# Fitting an antibody to a JAB domain-containing protein

An arginine in a loop marked the binding site on this target, a JAB domain-containing protein from the TACK group. Nearby strands presented further positive charges alongside aromatic and aliphatic side chains. The binder was an antibody Fv, examined as a ranked series of variants. All structures and binding outcomes here were computed, and none was measured.

Target: MKIYFCENVLYSLLSYARDMHPREIFLLLRGKRFRDGFLIYEFLFPPLTTLGKGFVSFNPSMIPIDLTIIGSLHSHPSGILEPSVEDYSGMYGVIMVIIAYPYNGVDCIAVFDKDGRHVHFEVVESSKC

Starting design: VH: QVQLQESGPGLVKPSETLSLTCTVSGFSVSKYAWHWVRQAPGKGLEWLGVIEFLDETEYNTPFTSRLTISVDTSKNQFSLKLSSVTAADTAVYYCAREEDLYLDHWGQGTLVTVSS VL: EIVLTQSPDFQSVTPKEKVTITCRASQSVGDILHWYQQKPDQSPKLLIKHASILASGIPSRFSGSGSGTDFTLTINSLEAEDAATYYCQQDGSPPSTFGQGTKLEIK

Co-folded model of the target and the binder:
């Protein structure tokens, strides 16, 4: 399975994570399916349940059935590009994307499948999106 | 609205190359995967091949040596070339757009007859 | 290559009756199986995507079910306009393949 990121989407996500740092972000990813993988072309803010002042949580049962939502993305303020056990409990779709401090390029991004294996990704120019 | 239109010669001689073009309206040809499917008279659908949005191709096994699918982004078209044709290649040829691995838009089809 | 076998090859059906068409894959295709309708002298039209999801604009009398190797297309109350040939298609394993087709006629 290969993952392709639309360039403008990817750099918007890095910028958003940087602006929110040290607060973690959590987003859903839209992908267009191809025979060898997915092209990530958009992100969504998940439906939120407010648990207290300034704190929200993701509830997967509140998402309508939408076959274009193929994964999730969250940030690691620690700078660690490996998933925790808790990260898999919040996984949605077929991939999990981790972006980590300092959020300054593709070296700060890792993609994982549901088995915890690294997935290769490429950045594609916005004209292909 | 997405519309697909096949065009090309309706008659091709044996041993020559069948060449068809699909003109795409309503969407950029560079943003989707595109298929060719054919149907011999009175027969079922036969998948020929696909060109992916990064111009990677896959062809059905019997056609790997004879089939070329390509994209012309300047004309918003993609095309089929099938070399060394025989009477067995007589069929209606369809172009189709792939969305999430299914074919959601089809051209009207064009009959190509291979005859001496 | 994955072979898709449809059953029956042909069926003559009375209007308002329920029609069931099956598609069996030689290997698992997950849910990457789609159904198309082709009326005489027309292009195929997508009916069901990913085994069970109705395509846009398709009447609710059509439904699909199954996963893996065994799939079913159902028409709950046949209408005269449903006379056509129906094809299943898989894209779960390259190369993509179609079933041989099922022709429905109205009695």
């Amino acid at each position: 399975m290969k993952i392709y990121f639309c360039e403008n989407v990817l750099y918007s996500l890095l910028s958003y994570a940087r602006d929110m740092h040290p607060r973690e972000i959590f987003l859903l990813l839209r992908g267009k399916r191809f025979r060898d993988g997915f092209l990530i072309y958009e992100f969504l803010f998940p439906p939120l349940t407010t648990l207290g002042k300034g704190f929200v949580s993701f509830n997967p049962s509140m998402i309508p059935i939408d076959l274009t939502i193929i994964g999730s993305l969250h940030s690691h303020p620690s700078g660690i590009l490996e998933p925790s056990v808790e990260d898999y409990s919040g996984m949605y779709g077929v991939i999990m994307v981790i972006i980590a401090y300092p959020y300054n390029g593709v070296d700060c991004i890792a993609v994982f499948d549901k088995d915890g294996r690294h997935v290769h990704f490429e950045v594609v120019e916005s004209s292909k999106c | 609205q997405v519309q697909l239109q096949e065009s090309g010669p309706g008659l091709v001689k044996p041993s020559e190359t069948l060449s068809l073009t699909c003109t795409v309206s309503g969407f950029s040809v560079s943003k989707y995967a595109w298929h060719w499917v054919r149907q011999a008279p009175g027969k079922g659908l036969e998948w020929l091949g696909v060109i992916e949005f990064l111009d990677e191709t896959e062809y059905n096994t019997p056609f790997t040596s004879r089939l070329t699918i390509s994209v012309d982004t300047s004309k918003n078209q993609f095309s089929l070339k099938l070399s060394s044709v025989t009477a067995a290649d007589t069929a209606v040829y369809y172009c189709a757009r792939e969305e999430d691995l299914y074919l959601d838009h089809w051209g009207q089809g064009t009959l190509v007859t291979v005859s001496s | 290559e994955i072979v898709l076998t449809q059953s029956p090859d042909f069926q003559s059906v009375t209007p308002k009756e329920k029609v069931t068409i099956t598609c069996r894959a030689s290997q698992s295709v997950g849910d990457i199986l789609h159904w198309y309708q082709q009326k005489p002298d027309q292009s195929p039209k997508l009916l069901i995507k990913h085994a069970s999801i109705l395509a846009s604009g398709i009447p609710s009398r059509f439904s699909g079910s199954g996963s893996g190797t065994d799939f079913t297309l159902t028409i709950n109350s046949l209408e005269a306009e449903d006379a056509a040939t129906y094809y299943c298609q898989q894209d779960g394993s390259p190369p993509s393949t179609f079933g041989q087709g099922t022709k429905l006629e109205i009695k």

Numbering ran sequentially along each chain rather than following an antibody scheme. At the start, heavy-chain Glu58 and light-chain Asp91 formed salt bridges with that arginine, target Arg35, while heavy-chain Phe53 rested against target Tyr4, Phe34 and Leu39.

## 1. Shorter acidic side chains

Heavy-chain Glu52, Glu56, Glu58 and Glu98 were each changed to Asp, and the design scored below the start. Glu52 had lain against target Arg35, and Glu58 had paired with its charge. Aspartate is one methylene shorter, so lost reach was a possible cause, but no reliable pose emerged to check this.

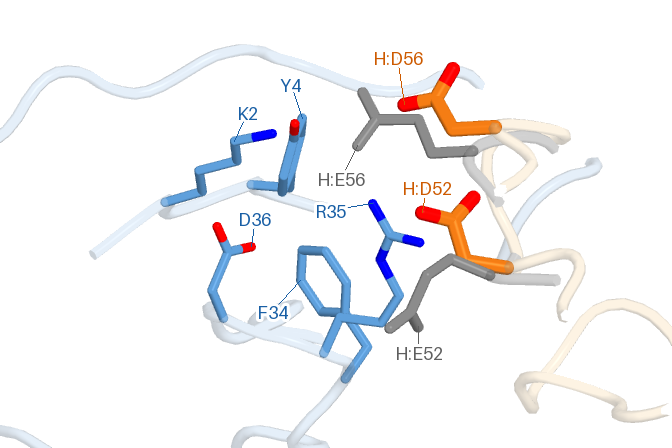
Heavy-chain Glu52 to Asp and Glu56 to Asp near target Phe34, Arg35 and Asp36, with old side chains gray, new ones orange and target residues blue. These views use one predicted model apiece and draw its polar contacts as dashes; the text counts only contacts that most of the models share.

## 2. A ring in CDR-H3

Heavy-chain Leu101 to Tyr with light-chain Gly30 to Ser scored below the start, which remained the running best. The leucine had fitted against target Arg33, Phe34 and Arg35, whereas the glycine had no lasting contact. Tyrosine may have been too bulky there, although its placement was uncertain.

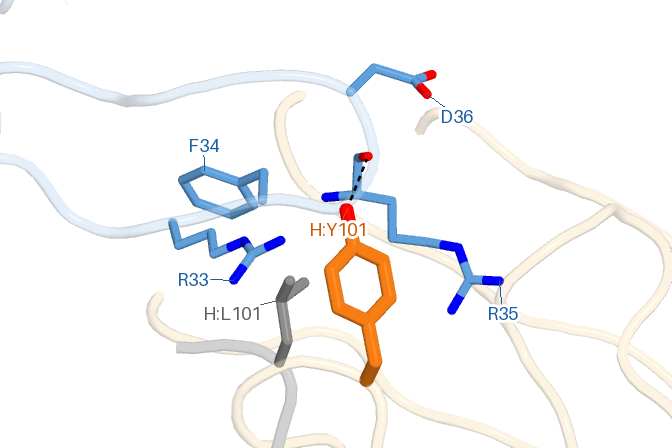
Heavy-chain Leu101 to Tyr beside target Arg33, Phe34 and Arg35.

## 3. Removing two charges

Heavy-chain Lys31 to Gly and Glu58 to Gln scored above the start, and both replacements were carried forward. Gly31 gave up contact with target Cys129 but kept the backbone hydrogen bond to target Lys32, which required no binder side chain. Gln58 lost the salt bridge to target Arg35, while heavy-chain Glu98 gained one and heavy-chain Phe53 reached target Val124. These new contacts may have outweighed the losses.

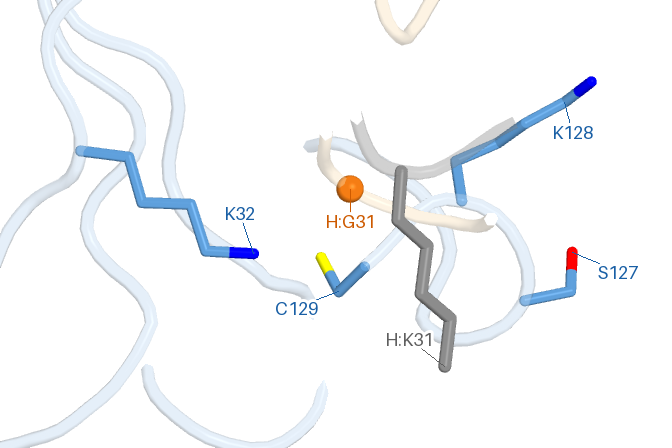
Heavy-chain Lys31 to Gly near target Lys32, Lys128 and Cys129.

## 4. Resizing two leucines

With heavy-chain Leu54 to Trp and Leu101 to Val, the design scored far below the running best. Leu54 had touched target Tyr4 and Lys128, and Leu101 had lain along target residues 33 to 35. Tryptophan might have crowded the first patch or valine fallen short of the second, but there was no dependable pose to show either.

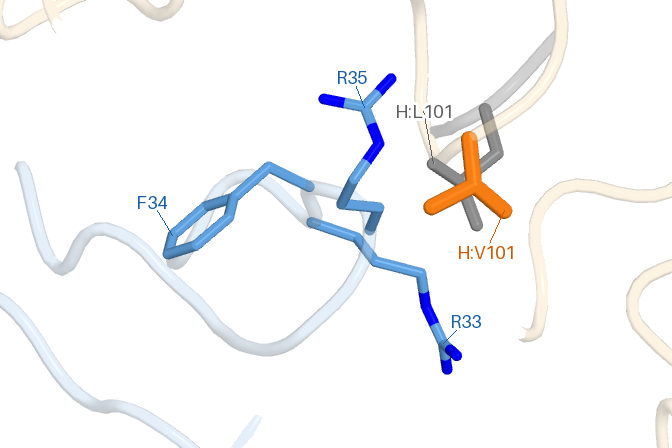
Heavy-chain Leu101 to Val beside target Arg33, Phe34 and Arg35.

## 5. Changes across CDR-H1 and CDR-H2

Heavy-chain Ser30 to Gly, His35 to Tyr, Glu52 to Gln and Leu54 to Lys together scored far below the running best. Ser30 had hydrogen-bonded to the backbone of target Ser127, and Glu52 had formed a salt bridge with target Arg35, which His35 only grazed. Removing an acid and putting lysine near target Lys128 plausibly made a poorer charge match. The new complex could not be modelled with confidence.

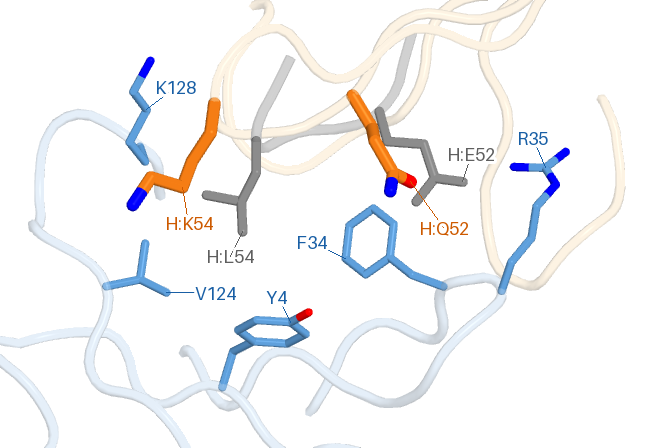
Heavy-chain Leu54 to Lys and Glu52 to Gln, laid onto the earlier design's pose, near target Tyr4, Arg35 and Lys128.

## 6. An amide and two acid exchanges

Heavy-chain Tyr32 to Gln, Asp55 to Glu and Glu98 to Asp scored above the running best, and all three were retained. Gln32 stayed against target Lys32. Asp98 kept the bridge to target Arg35 and added a salt bridge and a backbone hydrogen bond to that lysine, which also bonded to the backbone of heavy-chain Glu99. Glu55 lost the bridge to target Lys128. Fuller engagement of target Lys32 seemed the likeliest benefit.

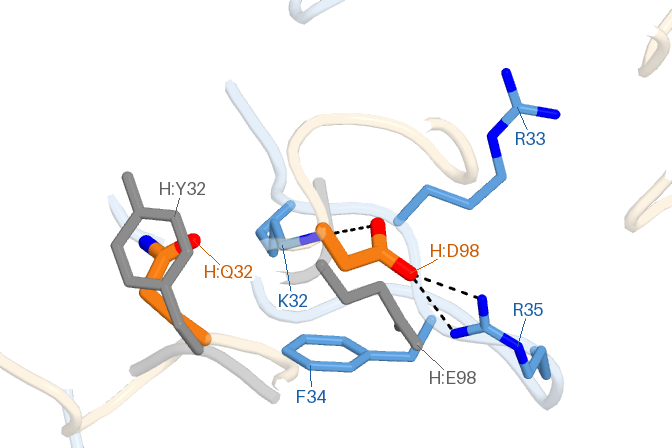
Heavy-chain Glu98 to Asp and Tyr32 to Gln near target Lys32 and Arg35.

## 7. Changes in CDR-H1 and CDR-L3

Pairing heavy-chain Gln32 to Tyr with light-chain Pro94 to Ser gave a design that scored far below the running best. Tyrosine still met target Lys32, but heavy-chain Asp98 lost both its bonds to that lysine, suggesting that the ring interfered. Light-chain position 94 had no persistent target contact before or after.

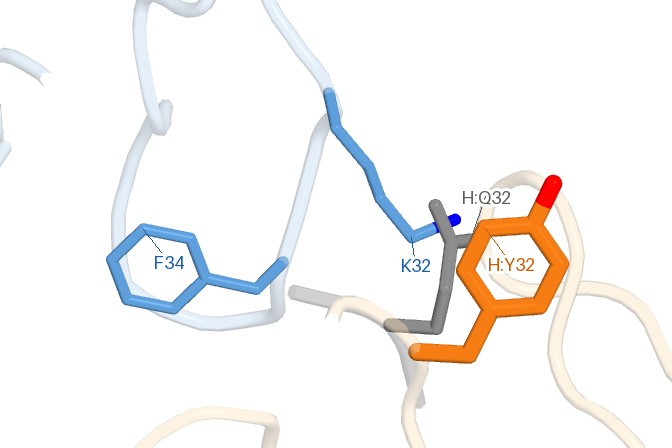
Heavy-chain Gln32 to Tyr beside target Lys32 and Phe34.

## 8. Two tyrosines

Heavy-chain Gln32 to Tyr and Glu52 to Tyr scored far below the running best. Glu52 had held target Arg35 through a salt bridge and a hydrogen bond to its backbone. Losing that charge while disturbing the contact with target Lys32 may have been too costly, though the pose remained unresolved.

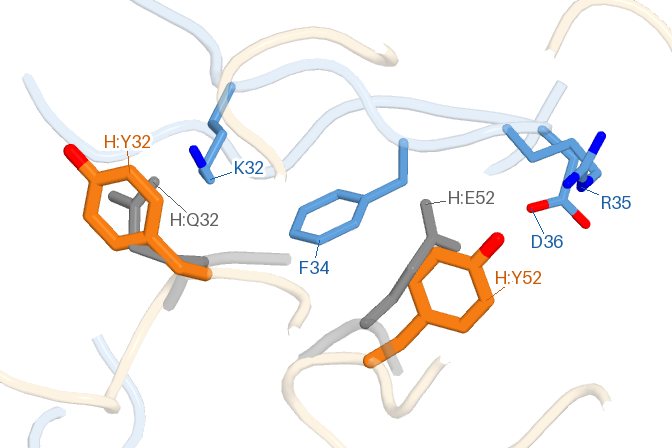
Heavy-chain Glu52 to Tyr and Gln32 to Tyr near target Lys32, Phe34 and Arg35.

## 9. An acid and a serine

The design with heavy-chain Gln58 to Glu and light-chain Pro94 to Ser scored below the running best. Like the glutamine, Glu58 only brushed target Arg35, so its charge brought no salt bridge. Ser94 found no regular partner, and heavy-chain Val50 lost contact with the arginine, perhaps contributing to the decline.

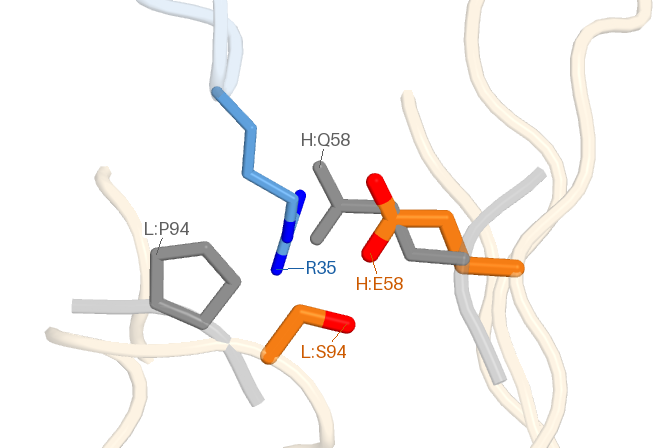
Heavy-chain Gln58 to Glu and light-chain Pro94 to Ser near target Arg35.

## 10. Proline, aspartate and histidine

Heavy-chain Ser30 to Pro, Glu52 to Asp and Leu54 to His scored below the running best. Pro30 added contact with target Cys129, and His54 hydrogen-bonded to target Asp36. However, the shorter Asp52 lost its hold on target Arg35 while staying near the negative Asp36, which probably outweighed those gains.

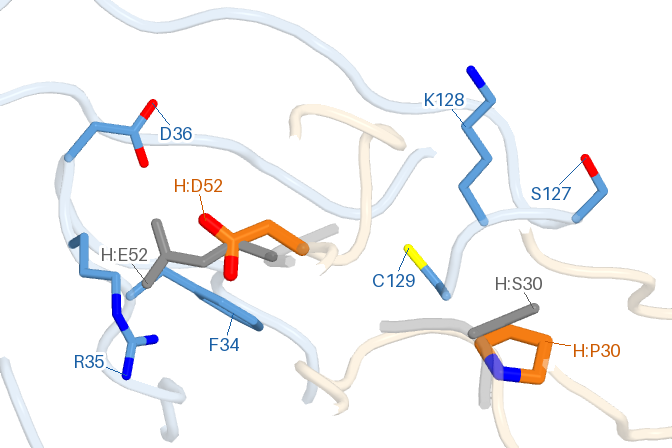
Heavy-chain Glu52 to Asp and Ser30 to Pro near target Arg35, Asp36, Lys128 and Cys129.

## 11. Replacing two glutamines

Changing heavy-chain Gln32 to Tyr and Gln58 to Glu left the design scoring far below the running best. Position 58 still scarcely reached target Arg35. As in design 7, heavy-chain Asp98 lost its bonds to target Lys32, again pointing to the tyrosine.

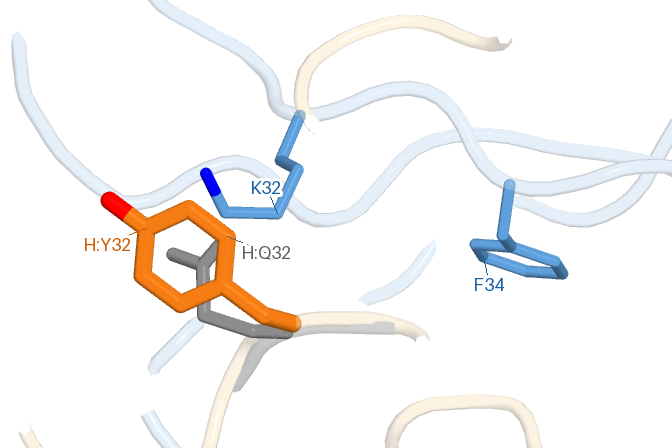
Heavy-chain Gln32 to Tyr with target Lys32 and Phe34.

## 12. Neighbors in CDR-H1

Heavy-chain Gly31 to Lys and Gln32 to Tyr scored far below the running best. Position 31 switched its backbone hydrogen bond from target Lys128 to target Lys32, which the tyrosine hardly touched. Heavy-chain Ser30 and Ala33 lost their packing against target Lys128 and Phe34, respectively. The bulkier loop apparently sat less snugly.

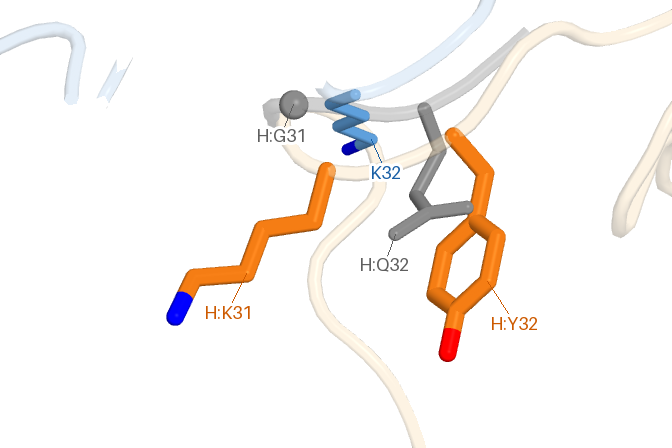
Heavy-chain Gly31 to Lys and Gln32 to Tyr near target Lys32, with the old binder laid onto the new pose.

## 13. An aromatic residue and three acids

Heavy-chain Phe53 to Ser, Glu56 to Gln and Asp100 to Glu, with light-chain Asp91 to Glu, scored far below the running best. Phe53 had covered target Tyr4, Phe34, Leu39 and Val124, a hydrophobic patch poorly suited to small, polar serine. Asp100 and Asp91 had paired with target Arg33 and Arg35, respectively. Disturbing these contacts probably cost more than neutralizing Glu56 near target Asp36 could repay, but no trustworthy pose was obtained.

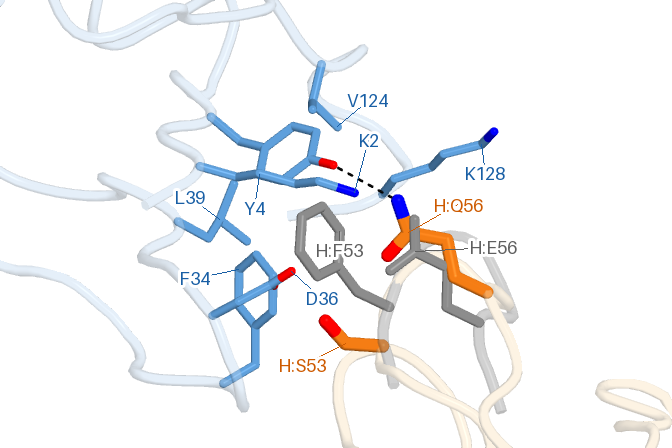
Heavy-chain Phe53 to Ser and Glu56 to Gln near target Tyr4, Phe34, Asp36, Leu39 and Val124.

## 14. Changes around the arginine

Heavy-chain Glu52 to Tyr, Gln58 to Glu and Asp98 to Glu, with light-chain Pro94 to Ser, scored above the running best and were all kept. Tyr52 lay against target Phe34 and removed a negative charge beside target Asp36. Positions 52 and 98 gave up their salt bridges to target Arg35, but Glu58 formed one, and Ser94 lightly touched that arginine. Heavy-chain Glu99 took over the bridge to target Lys32.

Tyr52 had appeared in design 8, and Glu58 with Ser94 in design 9, so their value seemed to depend on context. Glu58 may have gained access to the arginine once competing acids released it.

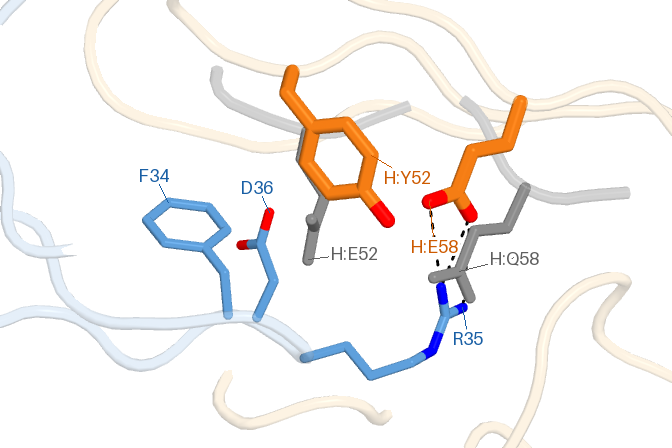
Heavy-chain Glu52 to Tyr and Gln58 to Glu near target Phe34, Arg35 and Asp36.

## What the predictions favored

Design 14 was the overall best, combining the replacements that survived from designs 3 and 6 with its own. It scored far above the start, and its interface was predicted with moderate confidence.

Final design: VH: QVQLQESGPGLVKPSETLSLTCTVSGFSVSGQAWHWVRQAPGKGLEWLGVIYFLEETEYNTPFTSRLTISVDTSKNQFSLKLSSVTAADTAVYYCAREEDLYLDHWGQGTLVTVSS VL: EIVLTQSPDFQSVTPKEKVTITCRASQSVGDILHWYQQKPDQSPKLLIKHASILASGIPSRFSGSGSGTDFTLTINSLEAEDAATYYCQQDGSSPSTFGQGTKLEIK

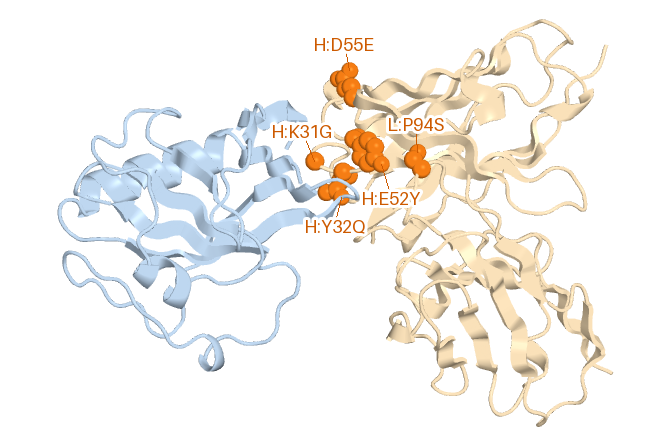
The whole final complex, with the target pale blue, the binder pale orange and side chains differing from the start as orange spheres.

The predictions favored acids placed to meet the target's positive charges: heavy-chain Glu58 and light-chain Asp91 for Arg35, and heavy-chain Glu99, Asp100 and Glu55 for Lys32, Arg33 and Lys128, respectively. Heavy-chain aromatics at 52 and 53 and leucines at 54 and 101 covered the surface around target Phe34 and Tyr4. Heavy-chain Gly31 and Gln32 supplied a backbone contact to target Lys128 and a slender, polar partner for target Lys32.

Because replacements always came in groups, individual preferences remained inferences. The most consistent warning was against tyrosine at heavy-chain position 32. The predictions also disfavored designs that shortened heavy-chain Glu52 to Asp, removed the heavy-chain Phe53 ring, or replaced heavy-chain Leu54 or Leu101.